# A nanobody interface on the helices of chorismate mutase

## The target and its site

The target was a chorismate mutase from Enterobacterales, shown here as a sequence that may be only one domain of the protein. The enzyme converts chorismate to prephenate on the route to phenylalanine and tyrosine. The binder was a nanobody of 121 residues, and both chains were numbered sequentially from their first residue, not by an antibody scheme.

Target sequence: MTSQQSIAPSQCANMEAIRNEIDAIDRQVIRLLARRFDYVKAAAPFKKNPDEVQARERFTSMLAQRRDWATDYGLDAEMIEKLYRDLVGWFIAQEMAHWSGQNAERA

Starting nanobody sequence: QVQLQESGGGVVGPGGSLRLACAFSGRIDFVIVLAWFRQTPGEERDFVAAILKDSDYTSYGDFVEGRFTITRDNAKNTVNLQMNFLKPEDTADYYCAAIEGFTGAEAKLYWGQGTQVTVSS

Folding the sequences together gives this model.
């Protein structure tokens, strides 16, 4: 059973309270990542052969935005950028098990 | 542009082993996945293995059944495929690939020239 109430960090009375709050947060983070992956999978019917310059610009812009959000929340921008690079790579590697050479463009 | 060159293919008997290597170079800043595919004549390329450029997460095609291991050496800009317990069904051209991820929903693959693996009785 997940708690419906969260306790502010300064109001946790002991380590058990701290651990419970972190566990609840991590469960929600995992659920949101799963939802994000559902949208990445839903994009497959709309995939196109991207213009390389425009696609790289969109990727750079996306990562820059994640860095900006990280800074807004007081997190290290470089570490959050790496997190999102790895997340994109992970989803691509997972998708490859279901593809037979589709989306390939010759270099 | 990302450039890839495979090596290590050859002829081996059933149950044997081969180690494929792939050197990658050029503009690698946007590469996020390195992979191996294989192709038999008249068929589409089939996924063999992938490894992330900047972490050790790996993924394998079902037919691998634990027989192959993908590894990466970023200091040498290489990705390798150790192939053990080879079967005649593994006979194919093996291609190294580098994958640029642009938004998580879009990807561009760069291919090497391929290296032939033949498993013959």
């Amino acid at each position: 059973m997940t708690s419906q109430q969260s306790i502010a960090p300064s109001q946790c009375a002991n380590m058990e309270a701290i651990r419970n709050e972190i566990d609840a947060i991590d469960r929600q983070v995992i659920r949101l990542l799963a939802r994000r992956f559902d949208y990445v999978k839903a994009a497959a019917p709309f995939k196109k052969n991207p213009d390389e310059v425009q696609a790289r610009e969109r990727f750079t812009s996306m990562l820059a935005q994640r860095r900006d959000w990280a800074t807004d929340y007081g997190l290290d921008a470089e570490m959050i950028e790496k997190l999102y690079r790895d997340l994109v790579g992970w989803f691509i590697a997972q998708e490859m098990a279901h593809w037979s050479g589709q989306n390939a463009e010759r270099a | 542009q990302v450039q890839l060159q495979e090596s290590g293919g050859g002829v081996v008997g059933p149950g044997g082993s081969l180690r494929l290597a792939c050197a990658f170079s050029g503009r690698i800043d946007f590469v996020i996945v390195l992979a191996w595919f294989r192709q038999t004549p008249g068929e589409e390329r089939d996924f063999v293995a992938a490894i992330l450029k900047d972490s050790d997460y790996t993924s394998y095609g079902d037919f691998v059944e634990g027989r192959f291991t993908i590894t990466r050496d970023n200091a040498k800009n290489t990705v390798n495929l150790q192939m053990n317990f080879l079967k005649p069904e593994d006979t194919a051209d093996y291609y190294c690939a580098a994958i640029e991820g642009f938004t998580g929903a879009e990807a561009k693959l760069y291919w090497g020239q391929g290296t032939q693996v033949t498993v013959s009785s």

Every structure and every ranking described below was computed; none was measured at the bench.

The site was mostly helical. Its nonpolar surface included the target's F59, M62, V88, W90, I92, A93 and M96. Around these lay charged groups: the basic R56, R58 and R85, the acidic E52, D86 and E95, and a loop carrying K47 and K48.

In the starting model, the nanobody's CDR1 placed F30, I32 and V33 against the target's helices, and L52 and Y57 of CDR2 lay against W90. From CDR3, I99 and F102 made nonpolar contacts, while E100 and E106 formed salt bridges with the target's R56 and R58. The nanobody's R27 sat close to R56, a pairing of like charges. Each mutant below carried one substitution and was compared with the working design, which at first was this starting nanobody.

## CDR1 and the outer part of CDR3

The first mutant carried I to F at position 32. In the working design, this CDR1 isoleucine rested against the target's V88, G89 and I92. The mutant ranked worse, so the isoleucine was kept. The modelled phenylalanine had moved to F59 and R85 and lost all three original neighbours, which suggests that the flat, bulkier ring did not fit the space the isoleucine had filled.

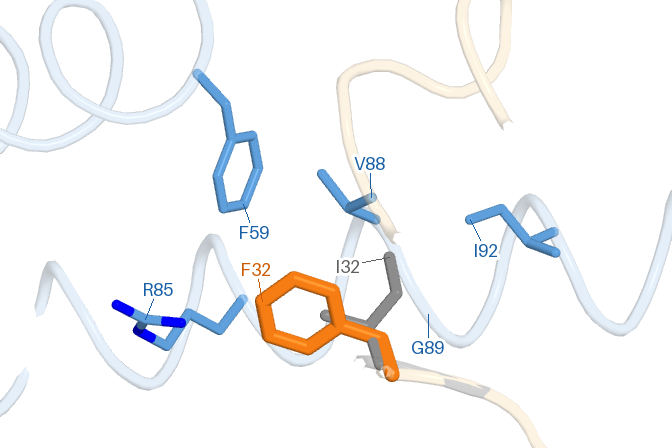
Close-up of I to F at position 32, with the old side chain in gray, the new one in orange and the target's F59, R85, V88, G89 and I92 in blue. Dashes in these pictures mark polar contacts in a single prediction; the text counts only contacts that most of the models share.

The next substitution was A to L at position 105 in CDR3, where the alanine made only slight contact with the target's V40 and A43. The ranking was about the same, and the working design was unchanged. The leucine settled more firmly on A43, but this small nonpolar gain apparently added little to the predicted interface.

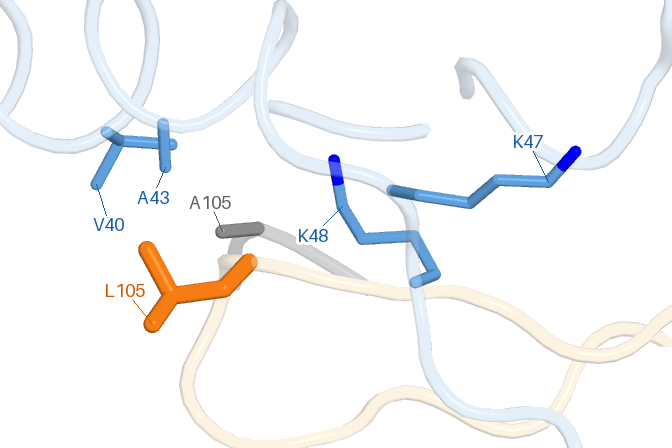
Close-up of A to L at position 105, with the target's V40, A43, K47 and K48.

Position 32 was then changed from I to L, again replacing the contacts with V88, G89 and I92. This mutant came out level with the working design, which was retained. The leucine kept V88 and G89, exchanged I92 for F59, and was accompanied by a new contact between the nanobody's Y57 and Q94. Leucine is aliphatic and the same size as isoleucine, which probably explains why it was tolerated where phenylalanine was not.

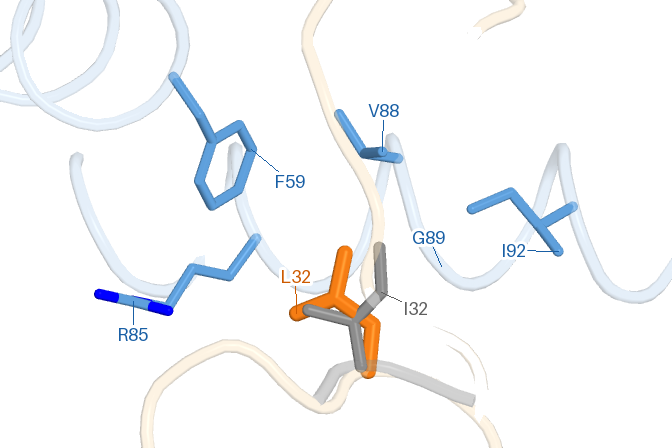
Close-up of I to L at position 32, with the target's F59, R85, V88, G89 and I92.

At position 110, near the end of CDR3, Y was replaced by S. The tyrosine had hydrogen bonds to the target's E52 and R56. In the prediction, the mutant neither gained nor lost appreciable ground, and the tyrosine stayed. The serine had no lasting contact with the target, although Y57 gained a hydrogen bond to W90. The tyrosine's polar contacts therefore seemed dispensable in this model.

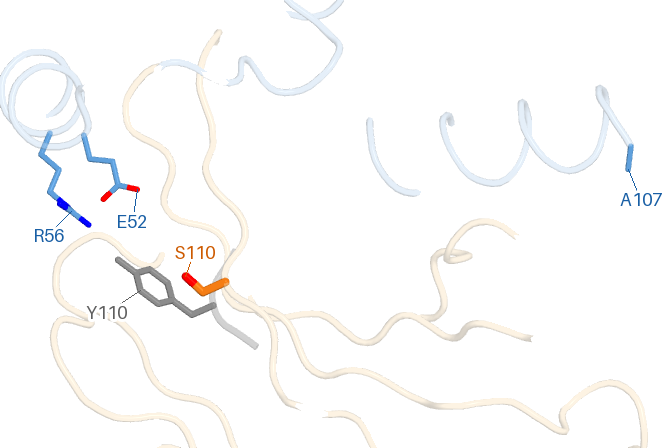
Close-up of Y to S at position 110, with the target's E52, R56 and A107.

A second substitution at the same position, Y to F, kept the aromatic ring but removed the hydroxyl group that could bond to E52 and R56. It too ranked about the same, and nothing was carried forward. The phenylalanine only grazed E52, and the nanobody's A35 lost its contact with M96. Together with the serine result, this suggests that neither the ring nor the hydroxyl contributed much here.

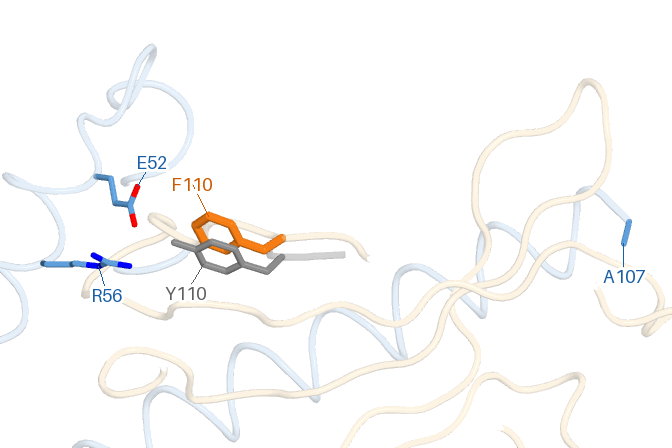
Close-up of Y to F at position 110, with the target's E52, R56 and A107.

## CDR2 at W90 and the CDR1 face

In CDR2, L was changed to Y at position 52. The leucine lay against the target's D86, G89 and W90. The mutant ranked far worse, and the leucine was kept. The model could not place the altered interface reliably enough for its contacts to be read, so any explanation is tentative; the larger, more polar tyrosine may simply have been too big for the leucine's place.

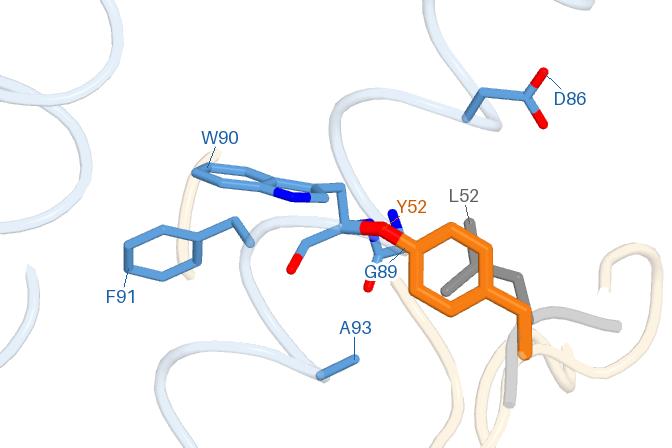
Close-up of L to Y at position 52, with the target's D86, G89, W90, F91 and A93.

Position 32 was tested once more, this time with I to Y, replacing the same contacts with V88, G89 and I92. The modelled interaction became weaker, and the isoleucine remained. No trustworthy arrangement emerged from which to list new contacts. The result matched that of phenylalanine, so the size of an aromatic ring is a likely common cause.

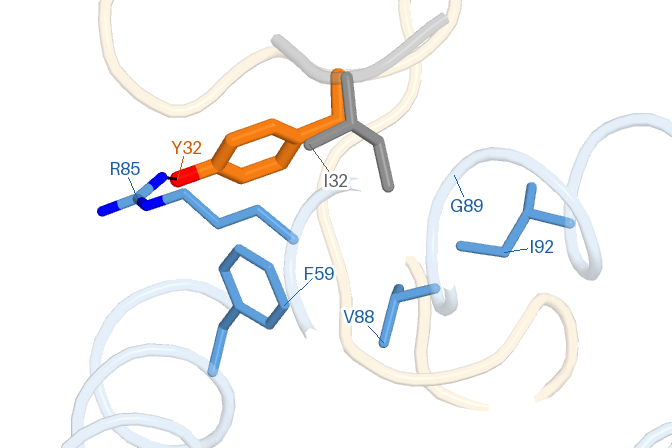
Close-up of I to Y at position 32, with the target's F59, R85, V88, G89 and I92.

The neighbouring CDR1 position 30 was changed from F to S. The phenylalanine had covered the target's R56 and F59. The mutant ranked about the same, leaving the working design as before. The nanobody sat differently in this model: the serine touched R56, F59 and T60 only lightly, and Y110 lost its hydrogen bonds to E52 and R56. In return, the backbone of Q1 bonded to E52, F102 reached M62 and A105 reached A43. These gains may have offset the loss of the aromatic side chain.

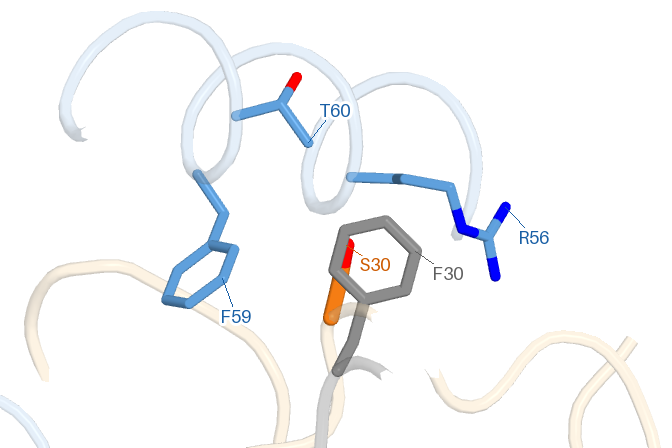
Close-up of F to S at position 30, with the target's R56, F59 and T60.

In the mutant with L to H at position 109, the substitution replaced a CDR3 leucine that made slight contact with the target's M96. Its ranking was essentially unchanged, and the leucine was retained. The histidine held no stable contact, and the binder again shifted. R27 now lay against R56, the side chain of S59 bonded to the backbone of A93, and F102 touched M62, while A35 lost M96, I99 lost I92 and Y110 lost E52. With so little contact at the start, position 109 probably had little to lose.

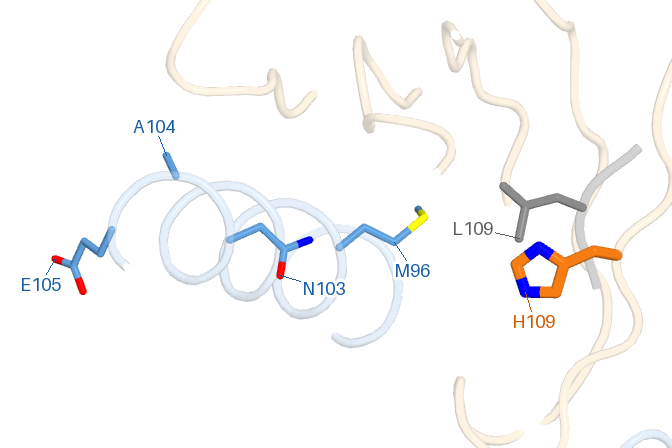
Close-up of L to H at position 109, with the target's M96, N103, A104 and E105.

V was replaced by W at position 33 in CDR1, where the valine sat against the target's G89 and I92. The mutant fell far behind in the prediction, and the valine stayed. Its contacts could not be assigned with any confidence. Tryptophan is much larger than valine, and a lack of room against the helix is the simplest inference.

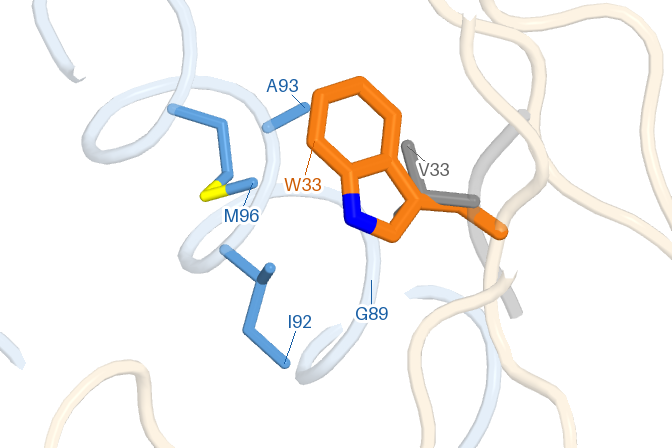
Close-up of V to W at position 33, with the target's G89, I92, A93 and M96.

## A CDR3 glycine, the D86 edge and M96

The substitution G to L at position 101 put a sizeable side chain on a CDR3 residue that had made light contact with the target's F59, V88 and I92. This mutant ranked worse and was not adopted. Here too, the model was too uncertain to define the leucine's contacts. A glycine so near the target leaves little space for a side chain, which may account for the result.

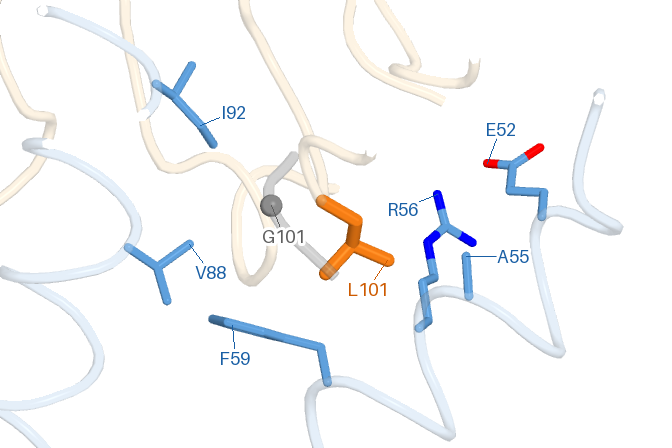
Close-up of G to L at position 101, with the target's E52, A55, R56, F59, V88 and I92.

In CDR2, D was changed to S at position 54. The aspartate's contact was a hydrogen bond from its backbone to the target's K82. The outcome was no clear change, and the aspartate was kept. The serine preserved the backbone bond and added a hydrogen bond to D86. Since the original bond did not depend on the side chain, its survival is unsurprising, and the extra polar contact appeared to count for little.

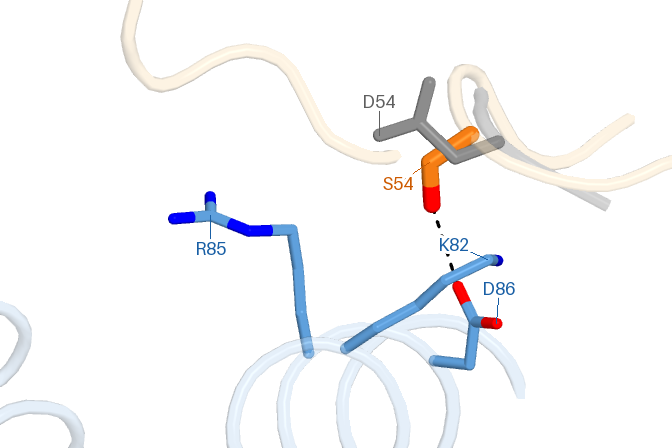
Close-up of D to S at position 54, with the target's K82, R85 and D86.

Position 109 was revisited with L to F, again starting from slight contact with M96. The mutant ranked about the same, and the leucine remained. The phenylalanine now lay squarely on M96 in a shifted model. F102 reached M62, T103 reached V40, and the backbone of G104 bonded to E95; A35 lost M96, I99 lost I92, and Y110 lost R56. The added aromatic contact was probably balanced by losses elsewhere.

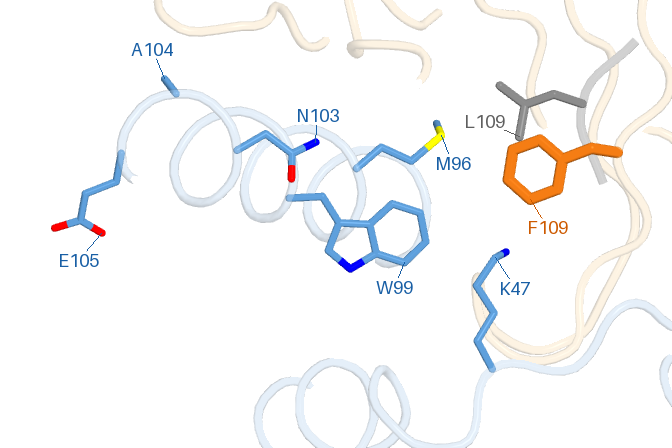
Close-up of L to F at position 109, with the target's K47, M96, W99, N103, A104 and E105.

## CDR3 positions 99 to 104

The next mutant had G to L at position 104, in the middle of CDR3. The glycine had only brushed the target's V40 and V88. The mutant ranked better and became the working design. With the nanobody somewhat repositioned, the leucine lay on I92, E95, M96 and W99. F47 also reached W99, the backbone of Q1 bonded to E52, and the side chain of S59 bonded to the backbone of A93; A35 lost M96 and Y110 lost R56. A likely reason is that the leucine supplied nonpolar surface which glycine lacks.

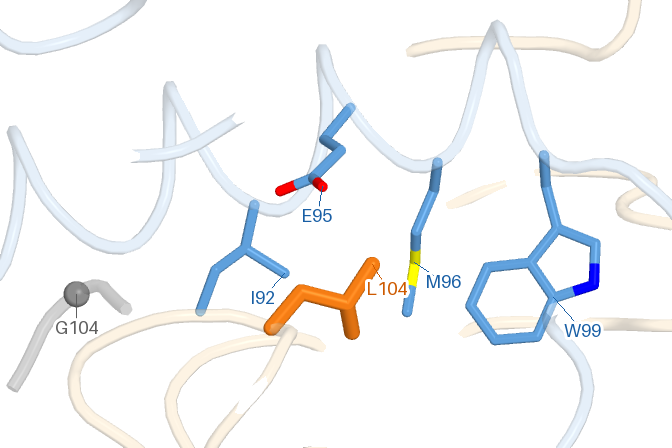
Close-up of G to L at position 104, with the old binder laid onto the new pose and the target's I92, E95, M96 and W99.

On this new background, I was changed to E at position 99. The isoleucine packed against the target's I92 and M96. The mutant ranked worse, and the isoleucine was kept. The glutamate still touched both residues, so the contact list alone does not show the problem; placing a charged group against two nonpolar side chains is the probable cost. Elsewhere, V33 gained M96, Y57 gained a hydrogen bond to Q94 and T103 gained V40, while F47 lost W99 and L104 lost I92.

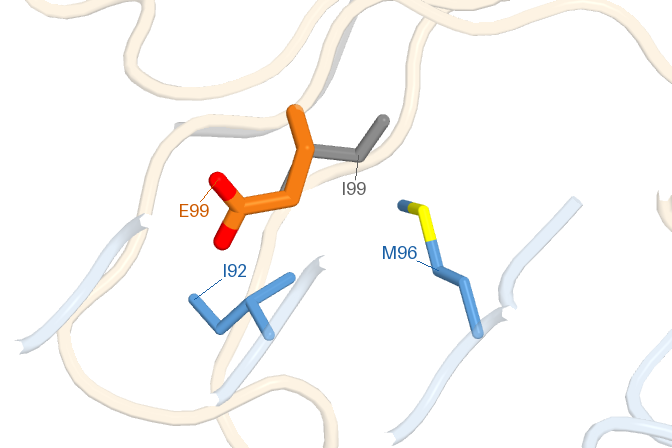
Close-up of I to E at position 99, with the target's I92 and M96.

F was then replaced by P at position 102, where the phenylalanine touched the target's F59, M62, R66 and V88. The mutant came out ahead in the prediction and became the new working design. The proline contacted R58, F59 and M62, while F37, F47 and L104 all lost contact with W99. The contacts do not explain the improvement. Proline restricts the backbone, so a steadier loop is possible, but the model does not establish it.

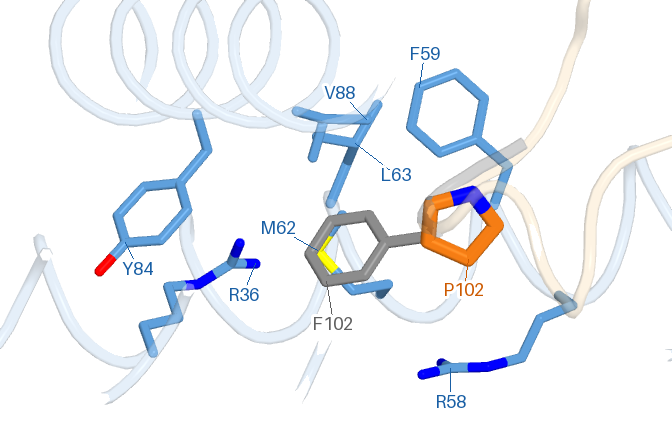
Close-up of F to P at position 102, with the target's R36, R58, F59, M62, L63, Y84 and V88.

The last mutant carried L to K at position 104, replacing the leucine that now lay on the target's E95 and M96. It ranked far worse, and the leucine was retained. The lysine kept both neighbours and added W99, so lost contact was not the cause. Its positive charge was probably poorly suited to the nonpolar surroundings, even with the acidic E95 nearby.

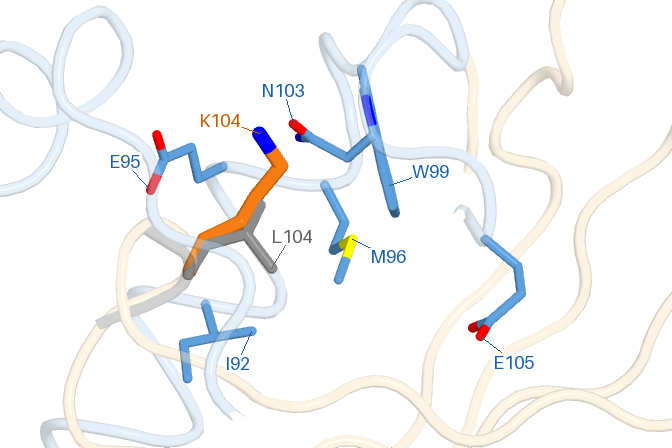
Close-up of L to K at position 104, with the target's I92, E95, M96, W99, N103 and E105.

## The resulting design

The overall best was therefore the starting nanobody with L at position 104 and P at position 102. It ranked far better than the start, although its predicted interface was only moderately confident.

Final nanobody sequence: QVQLQESGGGVVGPGGSLRLACAFSGRIDFVIVLAWFRQTPGEERDFVAAILKDSDYTSYGDFVEGRFTITRDNAKNTVNLQMNFLKPEDTADYYCAAIEGPTLAEAKLYWGQGTQVTVSS

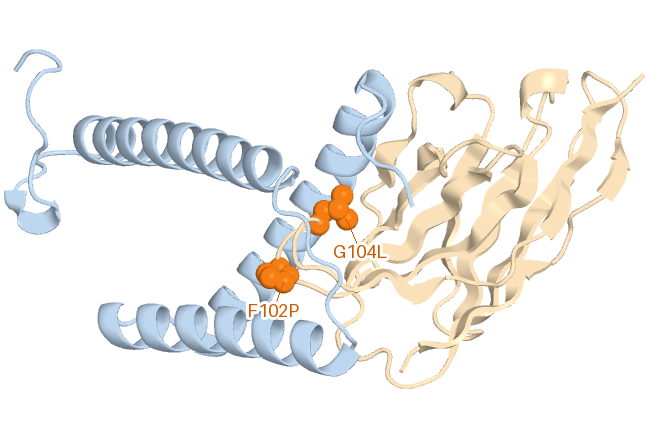
The whole final complex, with the target in pale blue, the binder in pale orange and the side chains that differ from the start as orange spheres.

## What this site asks of a binder

The predictions favored a nonpolar core fitted closely to the target's helices. At position 32, facing F59 and V88, an aliphatic side chain was preferred: isoleucine and leucine ranked alike, while both aromatic residues ranked worse. Valine at 33 and leucine at 52 suited the surface around G89, W90 and I92, and the one large aromatic residue tried at each was strongly disfavored. Position 99 called for a nonpolar side chain against I92 and M96, and position 101 for glycine rather than leucine.

Position 104 gave the clearest lesson. Leucine was favored over both glycine and lysine, pointing to a need for nonpolar bulk without charge beside M96. Proline was favored over phenylalanine at 102, but this was seen only with leucine already at 104, and its cause remains open.

Positions 30, 54, 105, 109 and 110 tolerated the substitutions tried, all of them made before the changes at 104 and 102. They offer room for variation, but little sign of predicted gain. The salt bridges from the nanobody's E100 to R56 and from E106 to R58 persisted in the final model and suit the target's basic patch, although neither glutamate was varied. Keeping those acids is therefore sensible but untested advice, as is avoiding further positive charge near R56, where R27 already sits.